# A minibinder on the helical face of an archaeal coiled-coil protein

The binder covers a mostly helical surface of an archaeal coiled-coil protein from Thermoproteaceae, where alanines, leucines and aromatic residues lie among charged side chains. The minibinder has 71 residues and meets this surface with four helices. All structures and binding outcomes here are computed, not measured.

Target sequence: MSLDVAYLALGELEKLLSQYDEKLKGIEDTWKAFTDSATRTKSNWDADLPKIKVRIDQLKNVVESLKREQEVLLAKRELGLISDKDYQALSAELQKKIEEYQDKLDSLTRKVAEIEARILYLWARALTREYLSKFDLVELEKKIEDAKSAGRIDDETYAKIKQEIDIMKHTWELLSRLSPSGTA

Starting binder: SQEKILEFMLKYSKKSKSIQLKFVARQLEEALKNGDYDKEDVFAFVLFFLTVMYRNGDEDYEEIKEELKSI

The predicted pose of the binder on its target:
């Protein structure tokens, strides 16, 4: 024990311990805020993702349409309906458009995948702390079944939640088989 | 063992063309390199890995899910 701690007055010791209690409460609040934010962000992402996929599919259709237009242009040249000079100019401009839209499509597709991976990672980290410390999957499953029966969630939402619960159950069973370090 | 579970997921994730699984692989590489992981970290990685595989529609999902159990 350090000599400095031994000479602390009782009131000063109580103040020191209170300061640590306040610091710990602050840390605990930050952890809760992270958990809530990660979970809410995933929920929002899951709601938005189908709309995002529709927009990406629309962009894919634009690229495919431009490629079909390029095939028609080539056929016109082969049939003598346009000159080689006109074909080369029109084809170059069309190819530039195709490349521009394809680059945008690739960039957006990459961003969506990267954002999803980051959201799922943070979600998995947040969820692990909450469930491994207070784990009761049986009660969680009951709550979901009750919500379905009461009509509070639709069939699509229920199926998504059930699959997430299935993955959690599988992961828990896997870790339970690792057993607490059976080593003495 | 925990390390073998992480190494299995890394091996699978590294082979994938999926951007999401490449992200999984990067997180796993860092965890294995540092050696600073516990049972909770392994749980989070398994949950993350399987959720990504499921959302990707990976054909191997059920097989890999069961293979993890046998490690």
């Amino acid at each position: 024990m350090s000599l400095d701690v031994a000479y602390l007055a009782l009131g000063e010791l109580e103040k020191l311990l209170s300061q640590y209690d306040e610091k710990l409460k602050g840390i605990e609040d930050t952890w809760k805020a992270f958990t809530d934010s990660a979970t809410r962000t995933k929920s929002n992402w899951d709601a938005d993702l189908p709309k995002i996929k529709v927009r990406i599919d629309q962009l894919k259709n634009v690229v495919e349409s431009l490629k079909r237009e390029q095939e028609v242009l080539l056929a016109k040249r082969e049939l003598g309906l346009i000159s080689d000079k006109d074909y080369q100019a029109l084809s170059a401009e069309l190819q530039k458009k195709i490349e521009e839209y394809q680059d945008k499509l690739d960039s957006l597709t990459r961003k969506v995948a990267e954002i999803e991976a980051r959201i799922l990672y943070l979600w998995a980290r947040a969820l692990t702390r909450e469930y491994l410390s207070k784990f009761d999957l049986v009660e969680l499953e009951k709550k979901i079944e009750d919500a379905k029966s009461a009509g509070r969630i639709d069939d699509e939402t229920y199926a998504k939640i059930k699959q997430e619960i299935d993955i959690m159950k599988h992961t828990w069973e896997l870790l339970s088989r690792l057993s607490p370090s059976g080593t003495a | 063992s925990q390390e073998k579970i992480l190494e299995f997921m890394l091996k699978y994730s590294k082979k994938s063309k999926s951007i999401q699984l490449k992200f999984v692989a990067r997180q796993l590489e860092e965890a294995l390199k540092n050696g600073d992981y516990d049972k909770e970290d392994v749980f989070a990685f398994v949950l993350f890995f399987l959720t990504v595989m499921y959302r990707n529609g990976d054909e191997d999902y059920e097989e890999i899910k069961e293979e993890l159990k046998s490690i």

Each round makes swaps in the best design so far, called the reference.

## Polar contacts and the fourth helix

Round 1 tests E40N/R55Y. Binder Glu40 touches target Thr128 and Leu132 and forms a salt bridge with Arg129. Binder Arg55 pairs with target Asp46, Glu116 and Glu164, close to the like-charged Lys42. Predicted binding parallels the reference, which stays. Asn40 loses the bridge, while Tyr55 hydrogen-bonds to target Lys42, Asp46 and Glu164. These bonds and the relief of repulsion may offset the lost charge pairs.

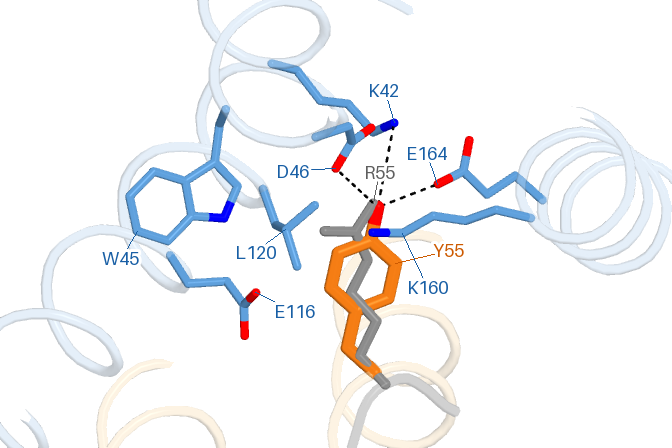
R55Y is shown near target Lys42, Asp46, Glu116 and Glu164, with the old side chain gray, the new one orange and target residues blue. Dashes in these pictures mark polar contacts in a single prediction; the text goes by what most predictions agree on, which may be fewer bonds.

Round 2 makes Q20V/Q27Y in the binder's second helix, where Gln20 lies against target Ala113 and Ala117 and hydrogen-bonds to Glu116, and Gln27 rests on target Tyr121. The predicted consequence is that binding worsens greatly. The variant cannot be placed reliably, so its contacts are unknown. Valine cannot make the hydrogen bond and tyrosine may crowd the target's ring; either could be responsible.

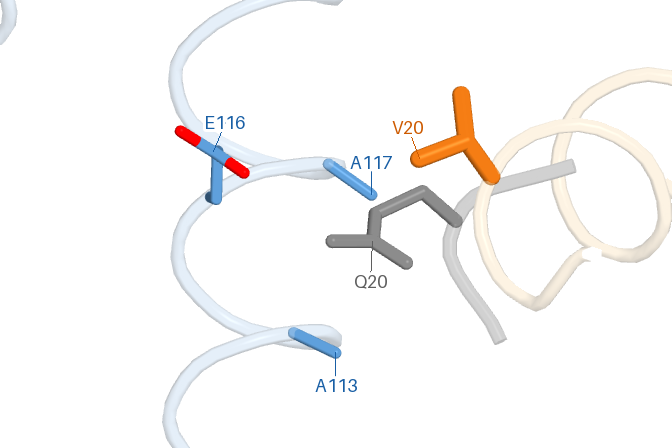
Q20V is laid onto the earlier design's pose beside target Ala113, Glu116 and Ala117.

Round 3 introduces A44S/K69E. Binder Ala44 sits against target Arg125, and binder Lys69 touches target His170 and pairs with Glu173. For this binder, modelled association is on par with the reference, and neither swap is kept. Ser44 adds a hydrogen bond to target Thr128, while Glu69 keeps the histidine contact without the salt bridge. Gain and loss may cancel, or both may be small.

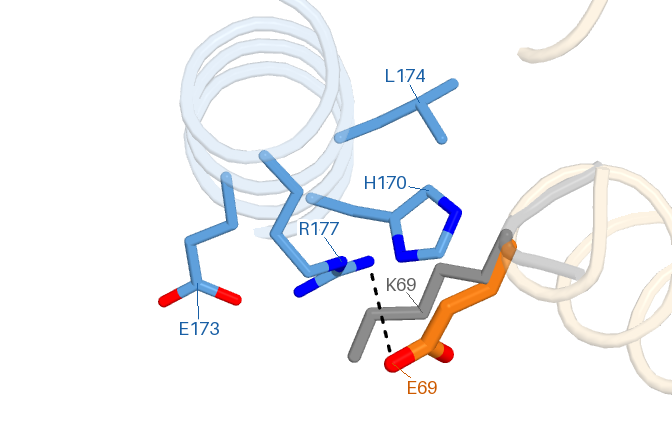
K69E is shown with target His170, Glu173, Leu174 and Arg177.

Round 4 places K65G/L68F in the binder's fourth helix. Lys65 pairs with target Asp166 and contacts His170, and Leu68 meets target Leu174. The variant is predicted to be a worse binder than the reference. Its position on the target is uncertain. Glycine removes the charged side chain and may loosen the helix, and phenylalanine may fit poorly in the leucine's place.

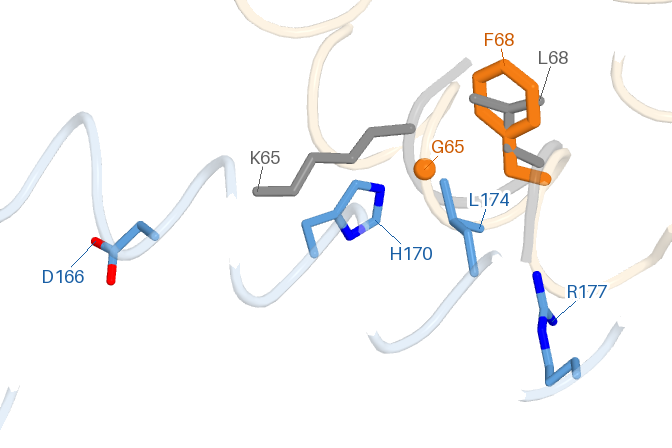
K65G/L68F is shown with target Asp166, His170, Leu174 and Arg177.

Round 5 tests S1N/E40D. Binder Ser1 only grazes target Leu178, and binder Glu40 bridges to target Arg129. Computed binding matches the reference, which is retained. Asn1 remains marginal, and the shorter Asp40 touches target Thr128 and Leu132 without forming the bridge. That charge pair therefore appears dispensable.

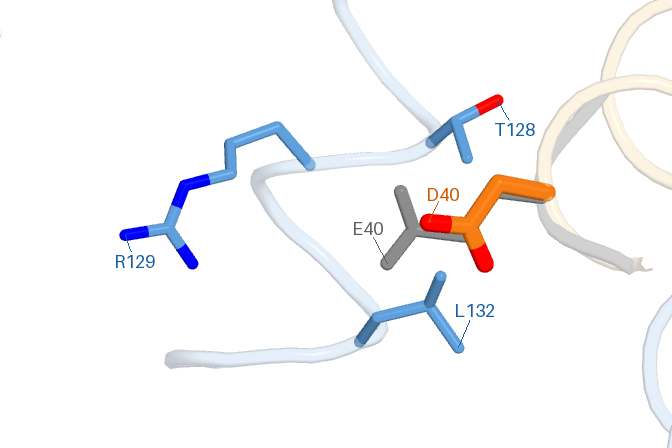
E40D is shown with target Thr128, Arg129 and Leu132.

Round 6 makes A44S/E67R. Binder Ala44 adjoins target Arg125, whereas binder Glu67 has no lasting contact with the target. The expected result is that binding holds, and the starting design remains the reference. Ser44 touches target Thr128 and hydrogen-bonds to the backbone of Arg125, while binder Arg67 finds no partner. The added hydroxyl seems tolerated, with no evident benefit here.

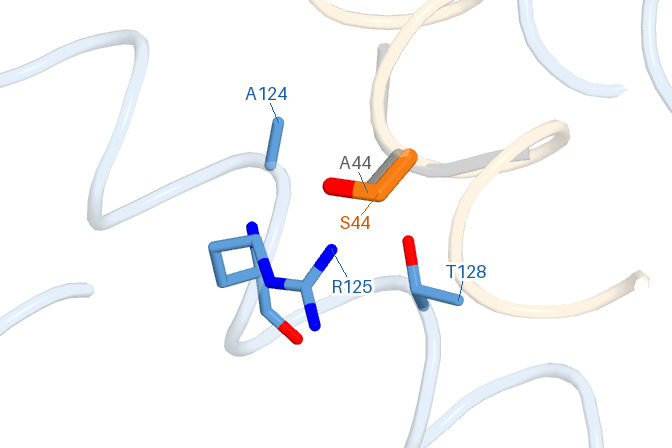
A44S is shown with target Ala124, Arg125 and Thr128.

## The third helix and its flank

Round 7 introduces E40R/T51V in the binder's third helix. Glu40 pairs with target Arg129, and Thr51 nestles against target Leu120 and Trp123. Predicted association is strongly disfavored relative to the reference, and no dependable binding arrangement emerges. Losing the bridge is tolerated in earlier rounds, so repulsion between the two arginines is a more plausible cause, although loss of the threonine hydroxyl may also matter.

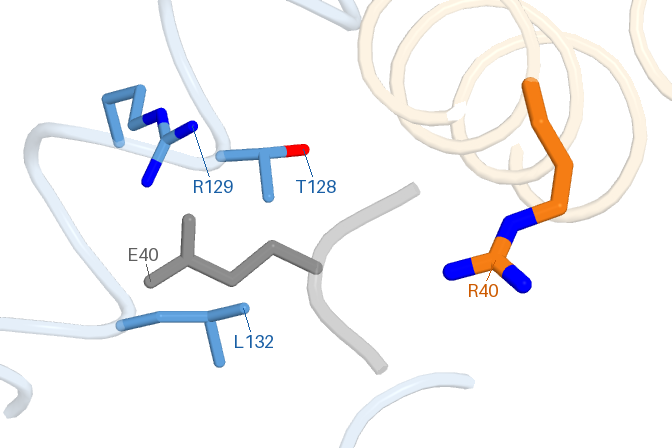
E40R is laid onto the earlier design's pose beside target Thr128, Arg129 and Leu132.

Round 8 tests E40S/F48Y, again replacing the partner of target Arg129, together with a binder ring that lies on target Ala117, Leu120 and Tyr121. The variant is modelled as a far worse binder than the reference. Its placement is unresolved. Other small polar residues are tolerated at binder position 40, so suspicion falls on burying a tyrosine hydroxyl in a nonpolar patch, though that swap is not tested alone.

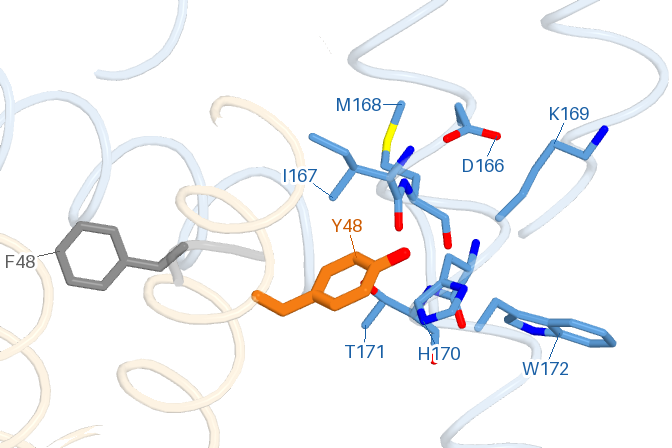
F48Y is laid onto the earlier design's pose, with target Asp166 through Trp172 drawn.

Round 9 makes E66H/L68Y in the neighboring fourth helix. Binder Glu66 brushes target His170, and binder Leu68 contacts target Leu174. In predicted binding, the variant underperforms the reference. His66 makes no steady contact, Tyr68 still meets target Leu174, and binder Tyr54 gains target Ile167. These contacts do not explain the decline, but together with round 4 it suggests that aromatic rings suit position 68 poorly.

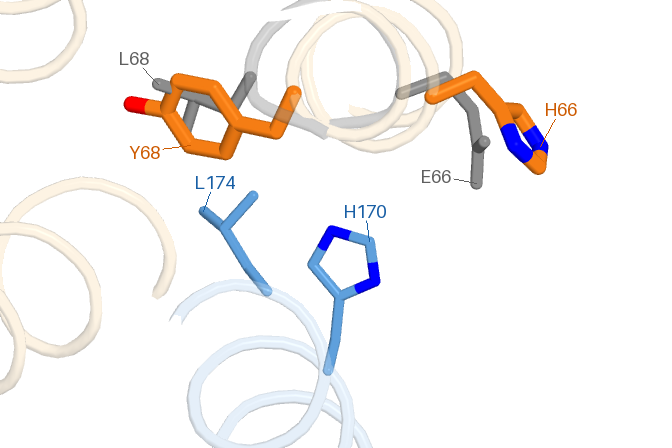
E66H/L68Y is shown with target His170 and Leu174.

Round 10 introduces F43Y/L47F. Binder Phe43 lies among target Thr128, Leu132, Thr171, Trp172 and Leu175, and binder Leu47 among target Trp123, Ala124, Leu127, Ile167 and Met168. The computed effect is that binding improves, making this variant the reference.

Tyr43 hydrogen-bonds to the backbone of target Met168, and Phe47 meets the same neighbors as the leucine. A satisfied hydroxyl, a better-filled hydrophobic pocket or both may explain the gain. It comes even though Tyr43 loses contact with target Leu132, binder Thr51 with target Trp123, and binder Arg55 with target Glu164.

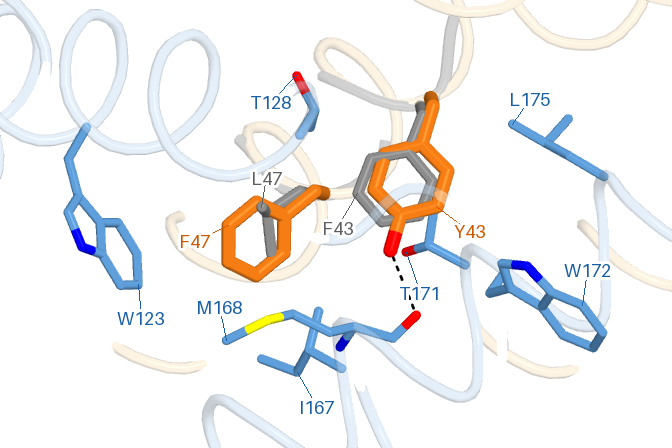
F43Y/L47F is shown with target Trp123, Thr128, Ile167, Met168, Thr171, Trp172 and Leu175.

Round 11 tests K39F/A44S. In the current reference, binder Lys39 touches target Leu175, and binder Ala44 touches target Arg125 and Thr128. Modelled association is favored over the reference, and both swaps are carried forward.

Phe39 spreads across target Leu132, Trp172 and Leu175, and Ser44 hydrogen-bonds to target Thr128. Binder Tyr43 and Tyr54 also settle against target Met168 and Ile167, respectively. Because earlier A44S variants bring no gain, the ring covering a nonpolar patch is the likelier contributor, but the serine may help in this new background.

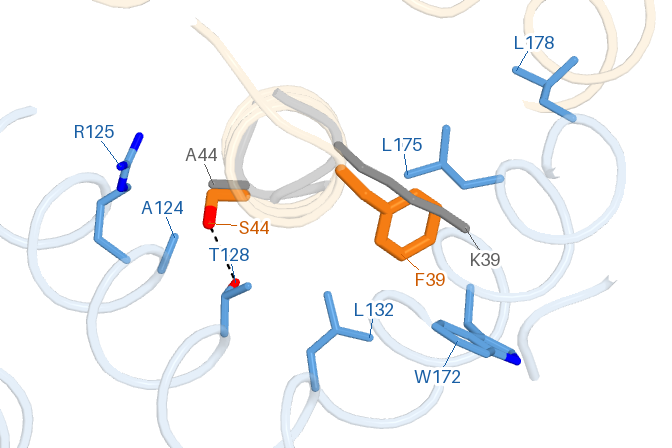
K39F/A44S is shown with target Arg125, Thr128, Leu132, Trp172 and Leu175.

## Across the first three helices

Round 12 makes I5R/L50N. Binder Ile5 rests on target Leu178, and binder Leu50 on target Ile167. The variant is expected to be a far worse binder than the reference, and its modelled complex is too uncertain to interpret. Both swaps put charged or polar groups opposite aliphatic side chains, which probably sacrifices hydrophobic packing and may also destabilize the binder.

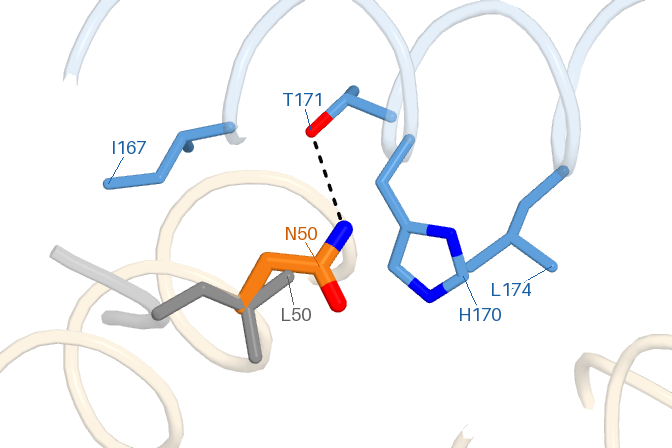
L50N is shown with target Ile167, His170, Thr171 and Leu174.

Round 13 introduces Q27V/D41P. Binder Gln27 leans on target Tyr121, and binder Asp41 forms a salt bridge with target Arg125. Predicted binding falls far below the reference, with no trustworthy pose. Proline removes the charge and may distort the third helix, while valine is less suited to helices than glutamine. Their effects cannot be separated.

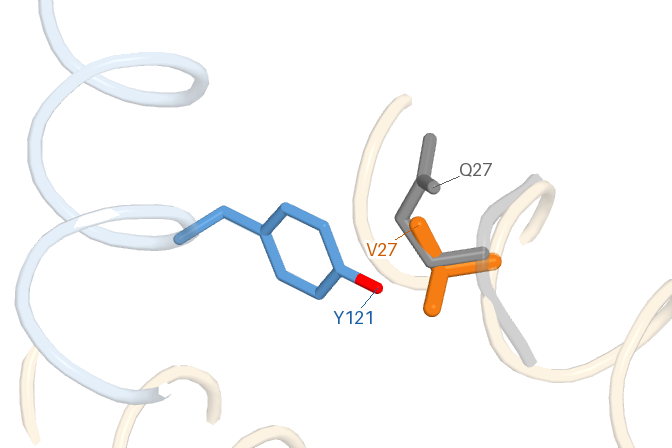
Q27V is laid onto the earlier design's pose beside target Tyr121.

Round 14 tests I19W/Y43L. Binder Ile19 contacts target Arg110, Ala113 and Glu114, and binder Tyr43 fills the pocket by target Trp172, bonding to the Met168 backbone. The modelled consequence is that binding worsens. Trp19 loses target Glu114, and Leu43 loses the hydrogen bond along with target Leu132, Met168 and Trp172. An underfilled pocket is a plausible cause, although the bulky tryptophan may contribute.

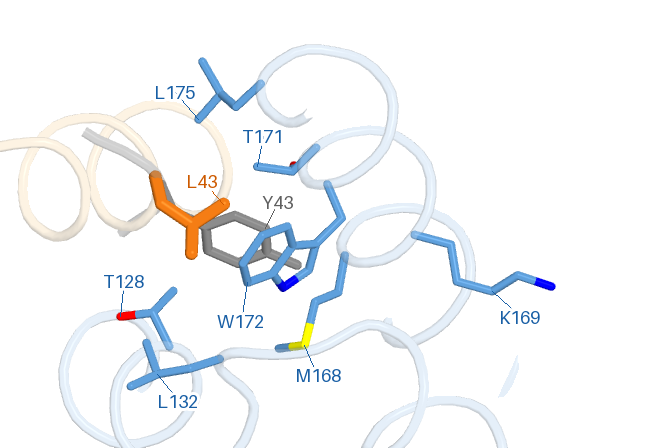
Y43L is shown with target Thr128, Leu132, Met168, Thr171, Trp172 and Leu175.

Round 15 makes Q2M/F23Y. Binder Gln2 skims target Leu178, and binder Phe23 lies against target Ala117, Arg118 and Tyr121. Predicted association is favored over the reference, and both swaps are kept. Met2 has no persistent target contact, and Tyr23 keeps the same partners. Elsewhere, binder Ser44 gains packing with target Thr128, and binder Phe45 regains target Tyr121. The swapped residues' own contacts do not explain the gain; a small shift in seating might.

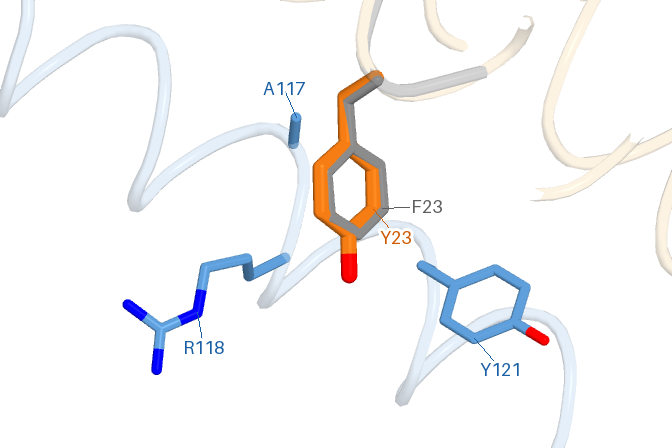
F23Y is shown with target Ala117, Arg118 and Tyr121.

## The whole interface

The best design carries Q2M/F23Y/K39F/F43Y/A44S/L47F. It is predicted to bind far better than the starting design, and its interface is modelled with confidence.

Final binder: SMEKILEFMLKYSKKSKSIQLKYVARQLEEALKNGDYDFEDVYSFVFFFLTVMYRNGDEDYEEIKEELKSI

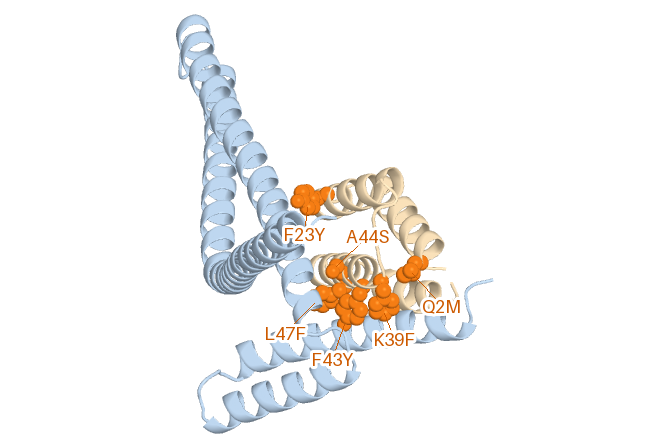
The final complex is shown with the target pale blue, the binder pale orange and side chains that differ from the start as orange spheres.

The predictions favor a binder whose third helix carries the interface with aromatic side chains: Phe39 over target Trp172 and Leu175, Tyr43 reaching the target Met168 backbone, Phe47 in the pocket around target Trp123 and Ile167, and Phe48 against target Leu120 and Tyr121. Around these, they favor aliphatic residues at binder positions 5, 19, 50 and 68, a small residue at 44 and tyrosine at 23, with binder Gln20, Gln27, Asp41 and Thr51 retained. The salt bridges from binder positions 40, 55 and 69 appear replaceable.

The predictions disfavor variants with arginine facing target Arg129, polar groups on the aliphatic contacts, or glycine or proline at the helical sites tested. They also argue against tyrosine at binder position 48, leucine at 43 and a ring at 68. Because all swaps come in pairs, each single-position preference remains an inference.